A nanobody against a Bacteroides PIN family toxin

The starting design is a nanobody of 113 residues that sits on a largely helical face of its target, a putative PIN family toxin from a Bacteroides toxin-antitoxin system. All structures and shifts in binding described here come from computation, not from experiment. Residues are numbered sequentially along each chain, without an antibody numbering scheme.

Target sequence: MRGARKKRVIVDTNCWISFLIGRKLSSLVSLLSDDRIDLVLCDELLEEIREVTQRPKFARYFPLEEVESLLSFLRLKGILFEPSQDIHICRDEEDDYLLALAVEAKAHYLVTGDKDLLVIKKITSCRIVDVKTFEEEMKI

Starting nanobody: DVQLVESGGGLVQPGGSLRLSCAASESISSDDVMAWYRQGPGEQRELVAVINNDGFTVYADSVKGRFTISRDNAKNMVYLLMSNLRPEDTAVYYCNRLGRSPWGQGTQVTVSS

All three of the binder's variable loops, CDR1 to CDR3, reach the target. Binder Val33, Val50, Asn52 and Phe56 gather around target Val29, while binder Leu47 and Val58 cover target Phe73 and Leu76. CDR3 makes mostly polar contacts with target Glu65, Glu66 and Ser69. This design is the current lead as the trials begin.

Trial 1 makes the CDR2 mutation Asn52Asp, and computed binding goes down. Binder Asn52 hydrogen bonds to the backbone of target Ser26 and the side chains of Ser26 and Ser30, and rests against Val29. The variant has no reliable pose, so its contacts are unknown. Aspartate keeps the shape but adds a charge and cannot donate a hydrogen bond, which probably upsets this network.

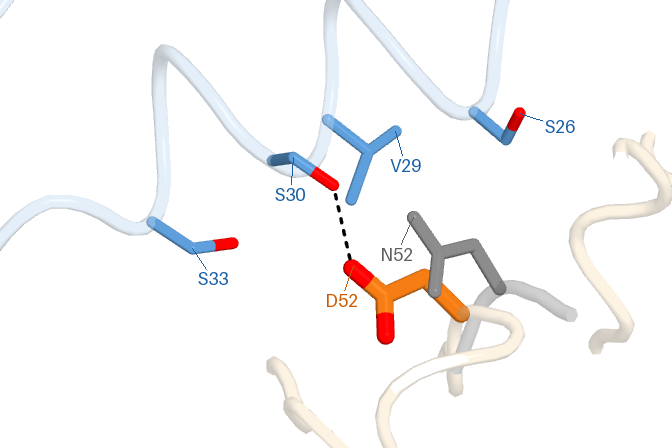
Asn52Asp, with the old side chain in gray, the new one in orange, and target Ser26, Val29, Ser30 and Ser33 in blue. These views use one predicted model apiece and draw its polar contacts as dashes; the text goes by what most predictions agree on, which may be fewer bonds.

In trial 2, Asn52Ser scores below the current lead. The model cannot place this variant with confidence. Serine is neutral and can donate a hydrogen bond, but it may be too short to span target Ser26 and Ser30 as the asparagine amide does.

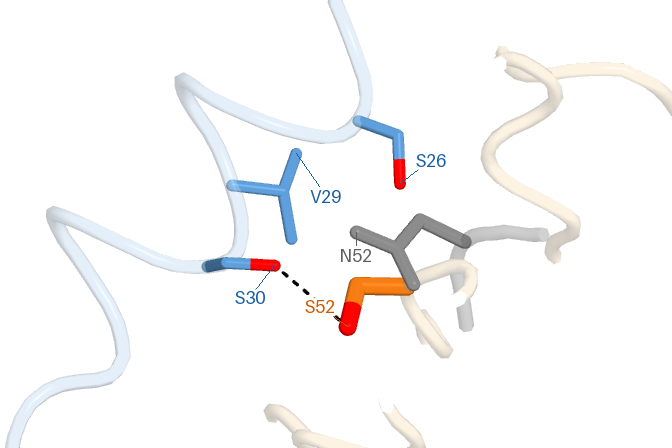
Asn52Ser beside target Ser26, Val29 and Ser30.

Trial 3, Val50Gly/Phe56Met, is predicted to diminish binding. In the current lead, binder Val50 lies against target Val29 and Phe73, and binder Phe56 covers target Val29, Ser30 and Ser33. No dependable pose emerges afterward. Glycine would remove a hydrophobic bridge between two target helices, and methionine is more flexible than the ring it replaces, but the two effects cannot be separated.

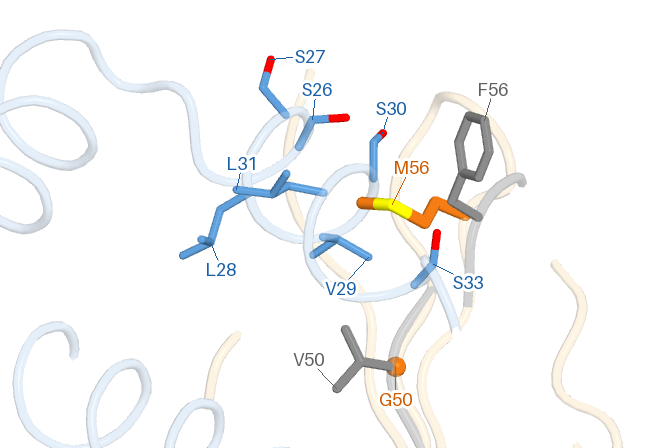
Val50Gly/Phe56Met overlaid on the earlier pose, near target Val29, Ser30 and Ser33.

With Leu98Gln in trial 4, the nanobody is less likely to bind, by the model. Binder Leu98, in CDR3, leans on target Ser69 and hydrogen bonds to it through the backbone. Glutamine could in principle keep that bond, so the loss of hydrophobic character is the likelier cause, although the variant's placement is uncertain.

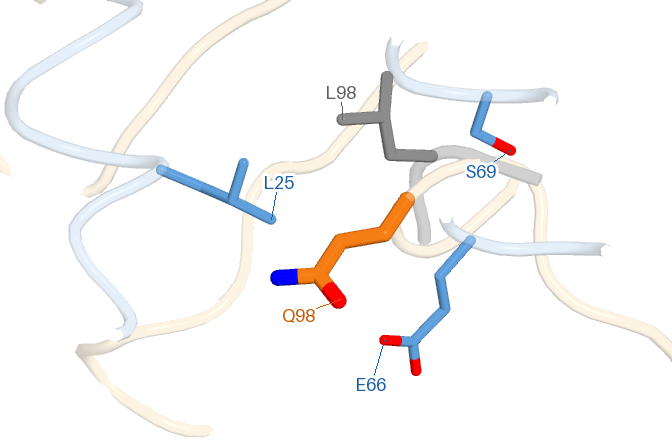
Leu98Gln overlaid on the earlier pose, with target Leu25, Glu66 and Ser69.

Trial 5 tests Leu98Asn, which is predicted to be harmful. Asparagine is close to leucine in size and branching, yet it yields no settled pose against target Ser69. Read alongside glutamine, this suggests that the position needs a nonpolar surface as well as a suitable shape.

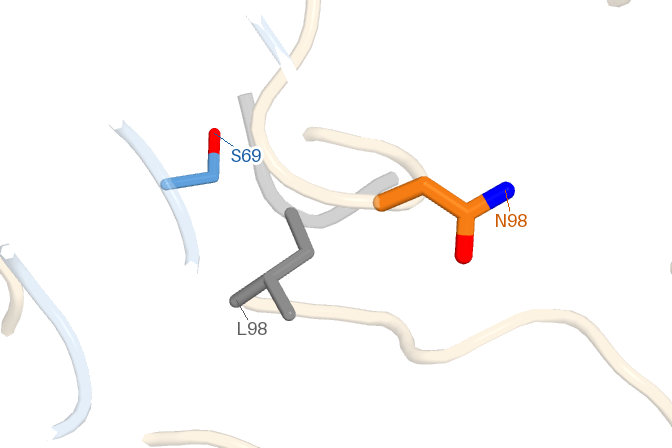
Leu98Asn overlaid on the earlier pose, next to target Ser69.

Val33Leu/Ser101Pro is trial 6, and computed binding goes down. Binder Val33, in CDR1, fits against target Leu25, Ser26 and Val29, while binder Ser101 hydrogen bonds to target Glu65 through both backbone and side chain. The new contacts are unresolved. Leucine may crowd the valine's site, and proline has neither a hydroxyl nor a backbone NH to offer, so either could be responsible.

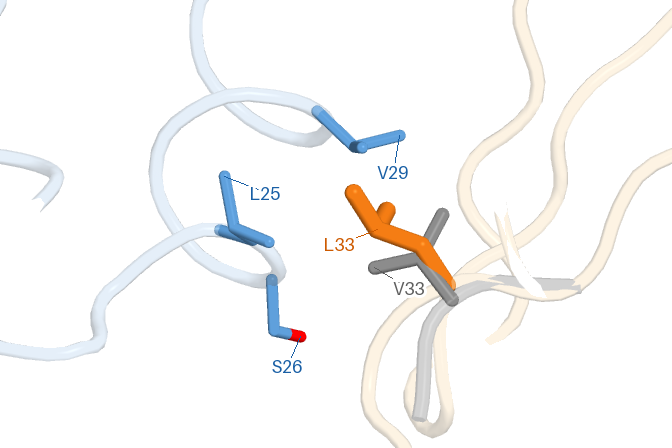
Val33Leu overlaid on the earlier pose, among target Leu25, Ser26 and Val29.

Trial 7 introduces Tyr59His and is predicted to boost binding. This CDR2 residue only grazes target Leu76, whether it is tyrosine or the smaller histidine, so the contacts do not explain the gain. The variant becomes the current lead, and His59 is carried forward.

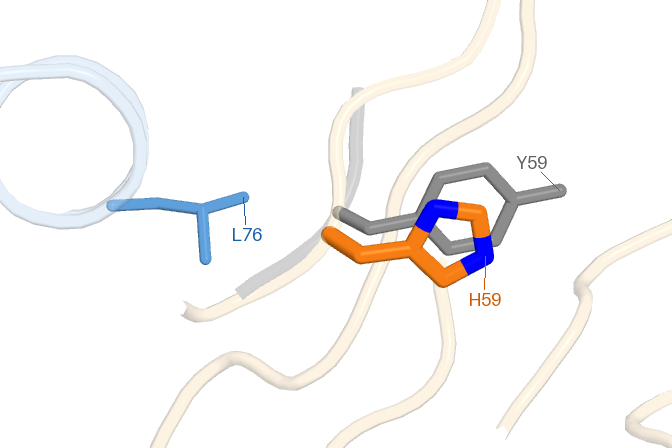
Tyr59His beside target Leu76.

In trial 8, Phe56Arg/His59Tyr/Leu98Arg scores far below the current lead. Before the change, binder Phe56 lies on target Ser30 and Ser33, and binder Leu98 on target Leu25 and Ser69; after it, no convincing pose is found. Restoring tyrosine undoes the previous gain, and a charge beside target Leu25 would plausibly be costly, but no single mutation can be assigned the loss.

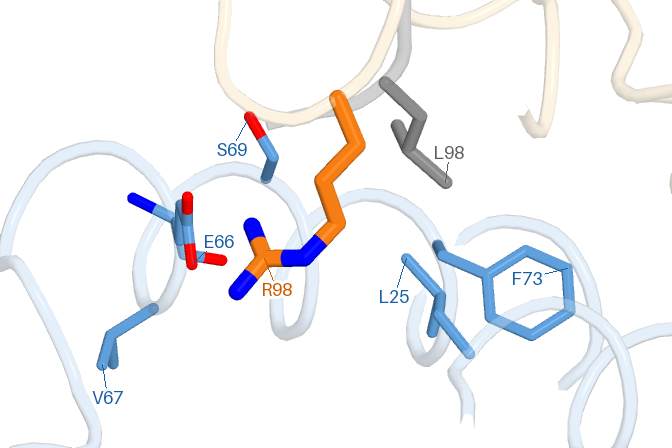
Leu98Arg overlaid on the earlier pose, with target Leu25, Glu66, Ser69 and Phe73.

Trial 9 combines Val33Asn/Arg100Lys, and computed binding goes down sharply. Binder Arg100 only brushes target Glu65 in the current lead, and lysine preserves its charge. Suspicion therefore falls more on the polar amide that would face target Leu25 and Val29 in place of valine. With paired mutations and no trustworthy pose, this remains an inference.

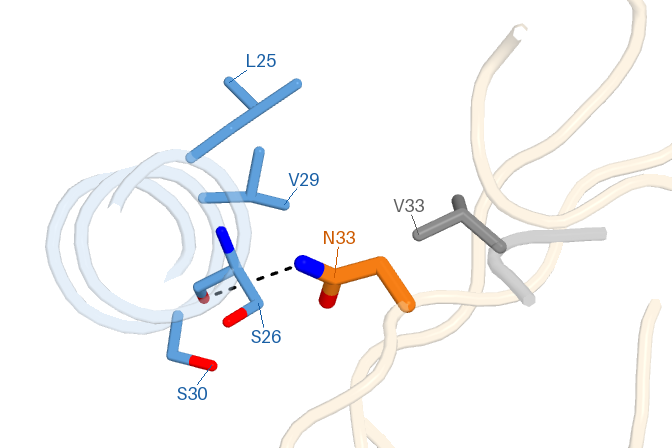
Val33Asn among target Leu25, Ser26, Val29 and Ser30.

Asn52Asp/Thr57Ile, in trial 10, is predicted to be very harmful. Binder Thr57 has only a marginal contact with target Ser33, whereas Asn52 holds the hydrogen bonds to target Ser26 and Ser30. The variant cannot be placed reliably. Aspartate is already unfavorable alone, and the neighboring isoleucine does not rescue it.

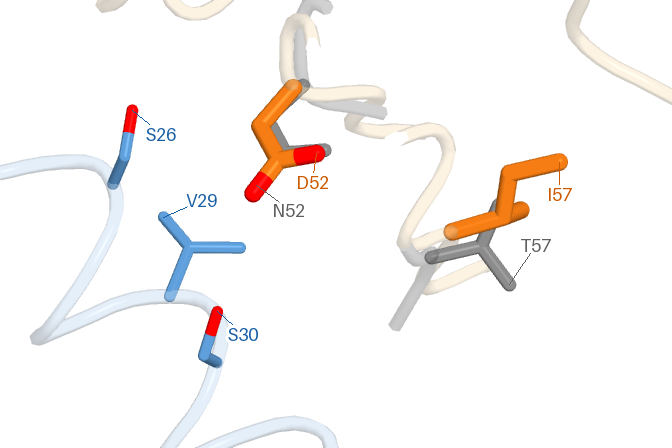
Asn52Asp/Thr57Ile with target Ser26, Val29 and Ser30.

Trial 11, Asn52Asp/Gly99Glu, leaves the nanobody much less likely to bind, by the model. Binder Gly99 makes a backbone hydrogen bond to target Ser69, and its replacement's contacts cannot be read. Besides the probable damage at position 52, glutamate would bring negative charge toward target Glu65 and Glu66, though its own effect is not isolated.

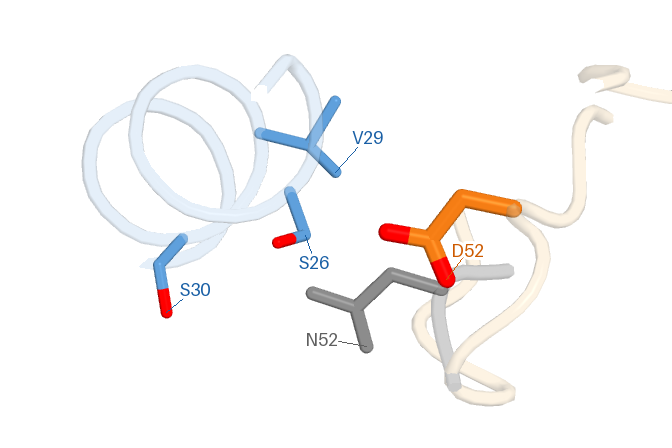
Asn52Asp facing target Ser26, Val29 and Ser30.

Trial 12 makes Asp31Lys/Val50Pro/Leu98Asn, which is predicted to diminish binding greatly. Binder Asp31 forms a salt bridge with target Lys24, an attraction that lysine could turn into repulsion. Proline may distort the strand that presents binder Val50 to target Val29 and Phe73, and Leu98Asn is unfavorable alone. No clear pose is available to distinguish these causes.

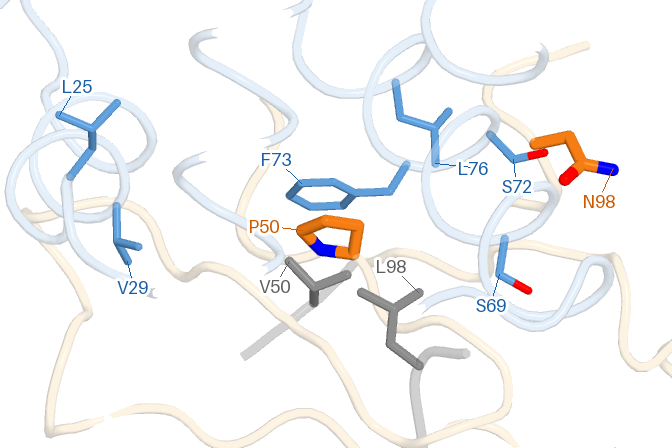
Val50Pro/Leu98Asn with target Leu25, Val29, Ser69 and Phe73.

In trial 13, Asn52Gln sends computed binding steeply down. Glutamine retains the amide but carries it one methylene farther out, probably beyond the position that suits target Ser26 and Ser30, and the model no longer settles on a pose. Together with aspartate and serine, it suggests that both length and hydrogen bonding pattern matter here.

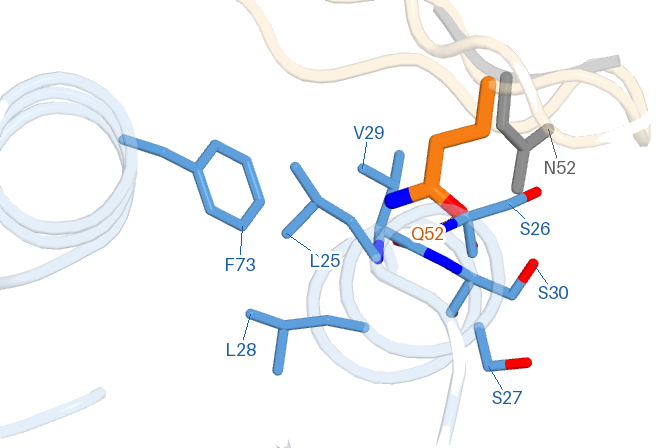
Asn52Gln overlaid on the earlier pose, near target Leu25, Ser26, Val29 and Ser30.

Val58Trp, the mutation in trial 14, scores far below the current lead. Binder Val58, in CDR2, nestles among target Ser33, Phe73, Leu76 and Lys77. Tryptophan is also hydrophobic, but its large ring is probably more than this space can hold. Where the variant would sit is unclear.

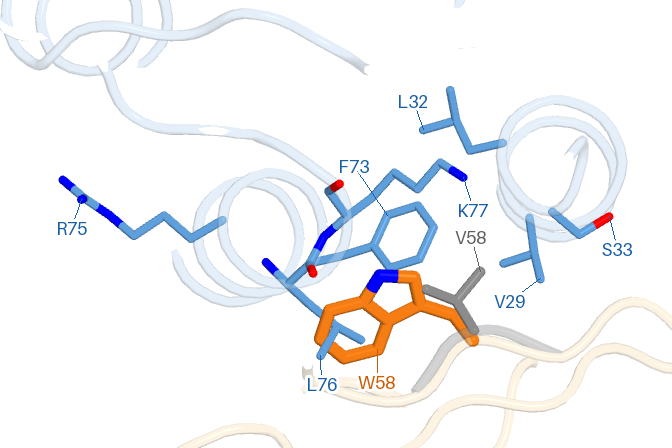
Val58Trp overlaid on the earlier pose, among target Ser33, Phe73, Leu76 and Lys77.

Trial 15 tries Val58Lys and is predicted to be strongly harmful. No secure pose results. In the valine's place, lysine would put a charge against target Phe73 and Leu76 and close to the like charge of Lys77. Both replacements are consistent with a site that prefers a compact, nonpolar side chain.

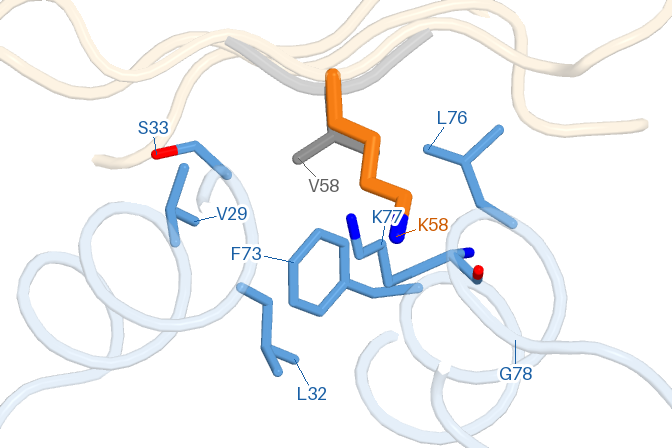
Val58Lys overlaid on the earlier pose, among target Leu32, Phe73, Leu76 and Lys77.

Trial 16 combines Gly99Phe/Arg100Asn, and computed binding goes up sharply. Where binder Gly99 offers only a backbone hydrogen bond to target Ser69, Phe99 settles among target Leu20, Phe62, Glu66, Val67 and Leu70, and its backbone bonds to Glu66. Binder position 100 merely trades a glancing contact with target Glu65 for one with Glu66. Burial of the ring in a largely hydrophobic pocket is a plausible explanation, although neither mutation is tested alone.

The pose also shifts. In the binder framework, Arg45 gains a salt bridge to target Glu65 and a backbone hydrogen bond to Ser69, while binder Leu47 leaves target Leu76 and meets Leu70. Binder Val50 loses touch with target Phe73, as binder Leu98 does with target Ser69. Both mutations pass into the current lead.

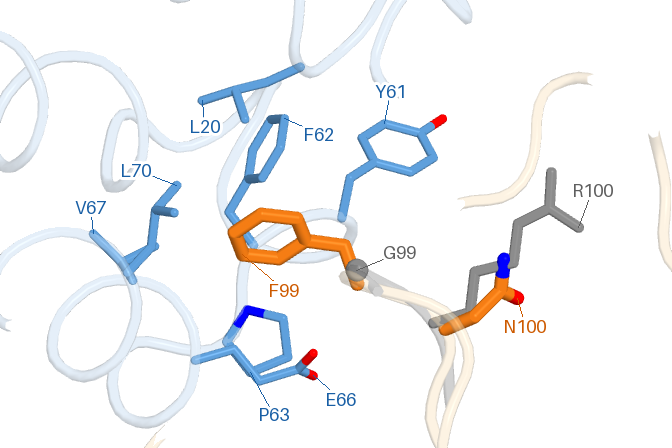
Gly99Phe/Arg100Asn, with the old binder overlaid on the new pose, near target Leu20, Phe62, Glu66, Val67 and Leu70.

In trial 17, Asp31Ile/Asp32Glu/Phe56Glu is predicted to be helpful. Binder Asp32 has no stable contact, but the longer Glu32 lies against target Leu25 and Ser26 and hydrogen bonds to their backbone. These residues begin a helix, where exposed NH groups commonly welcome a carboxylate. Binder Glu56 gives up the phenylalanine's contact with target Ser33 but stays against Ser30 and adds a hydrogen bond to it. Binder Asp31, by now touching target Arg23, becomes an isoleucine with no lasting contact. The new hydrogen bonds may account for the gain, but it belongs to the three mutations together, and all join the current lead.

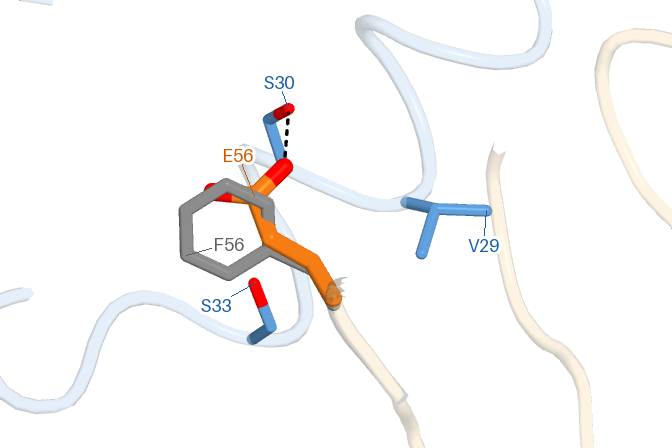
Phe56Glu beside target Val29, Ser30 and Ser33.

Trial 18, Asn52Tyr/Thr57Ile/Asn100Gly, scores far below the current lead. In that lead, binder Asn100 rests on target Tyr61 and makes a backbone hydrogen bond to Glu66, while binder Thr57 still skims target Ser33. The variant has no well-defined pose. Tyrosine is probably too bulky to reproduce the bonds from binder Asn52 to target Ser26 and Ser30, and glycine may loosen CDR3, but their shares are unknown.

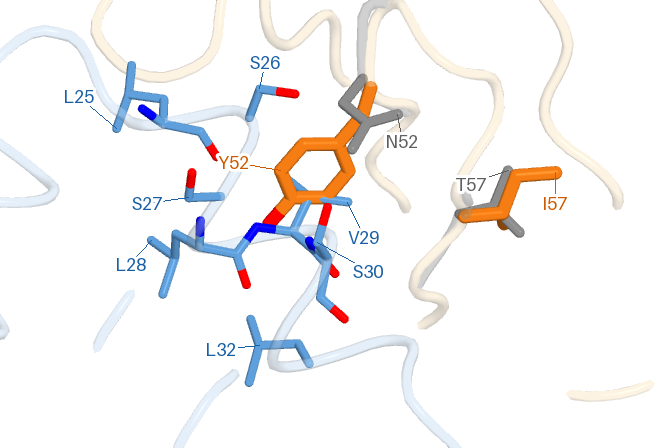
Asn52Tyr/Thr57Ile overlaid on the earlier pose, near target Ser26, Val29, Ser30 and Leu32.

The best design overall is the one from trial 17. It carries Asp31Ile/Asp32Glu/Phe56Glu/Tyr59His/Gly99Phe/Arg100Asn, its interface is modelled with confidence, and its predicted binding is far above that of the starting design.

Final nanobody: DVQLVESGGGLVQPGGSLRLSCAASESISSIEVMAWYRQGPGEQRELVAVINNDGETVHADSVKGRFTISRDNAKNMVYLLMSNLRPEDTAVYYCNRLFNSPWGQGTQVTVSS

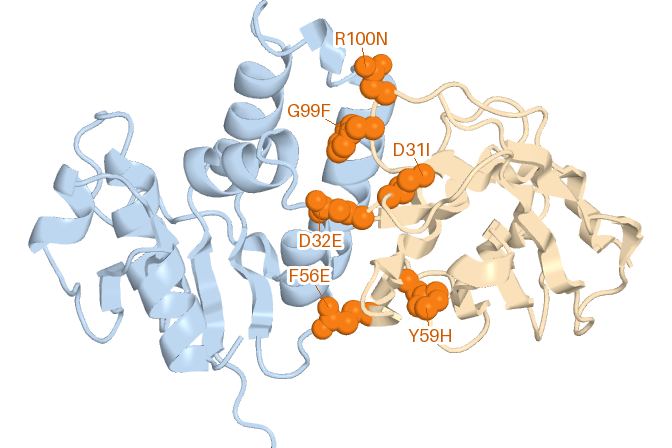
The whole final complex, with the target in pale blue, the binder in pale orange, and side chains that differ from the start as orange spheres.

The predictions favor a binder that pairs precise hydrogen bonding with closely fitted hydrophobic contact. Along target Leu25 to Ser30, they prefer asparagine at binder position 52 to every alternative tried, and glutamates at 32 and 56 add hydrogen bonds on either side. Compact valines at binder positions 33, 50 and 58, with leucines at 47 and 98, cover the nonpolar surface around target Leu25, Val29 and Phe73. The largest predicted gain comes with binder Phe99 and Asn100 together, the ring lying among target Leu20, Phe62, Val67 and Leu70. Around this core, binder Arg45 and Asp61 pair with target Glu65 and Lys77, respectively. Histidine is preferred to tyrosine at binder position 59, whose backbone bonds to target Lys77 in the final complex.

The predictions disfavor changing the length or charge of binder Asn52, putting a polar amide at 98, and putting a bulky or positively charged residue at 58. On the weaker evidence of combined mutations, they also argue against replacing the valines at 33 and 50 or placing an acid at 99.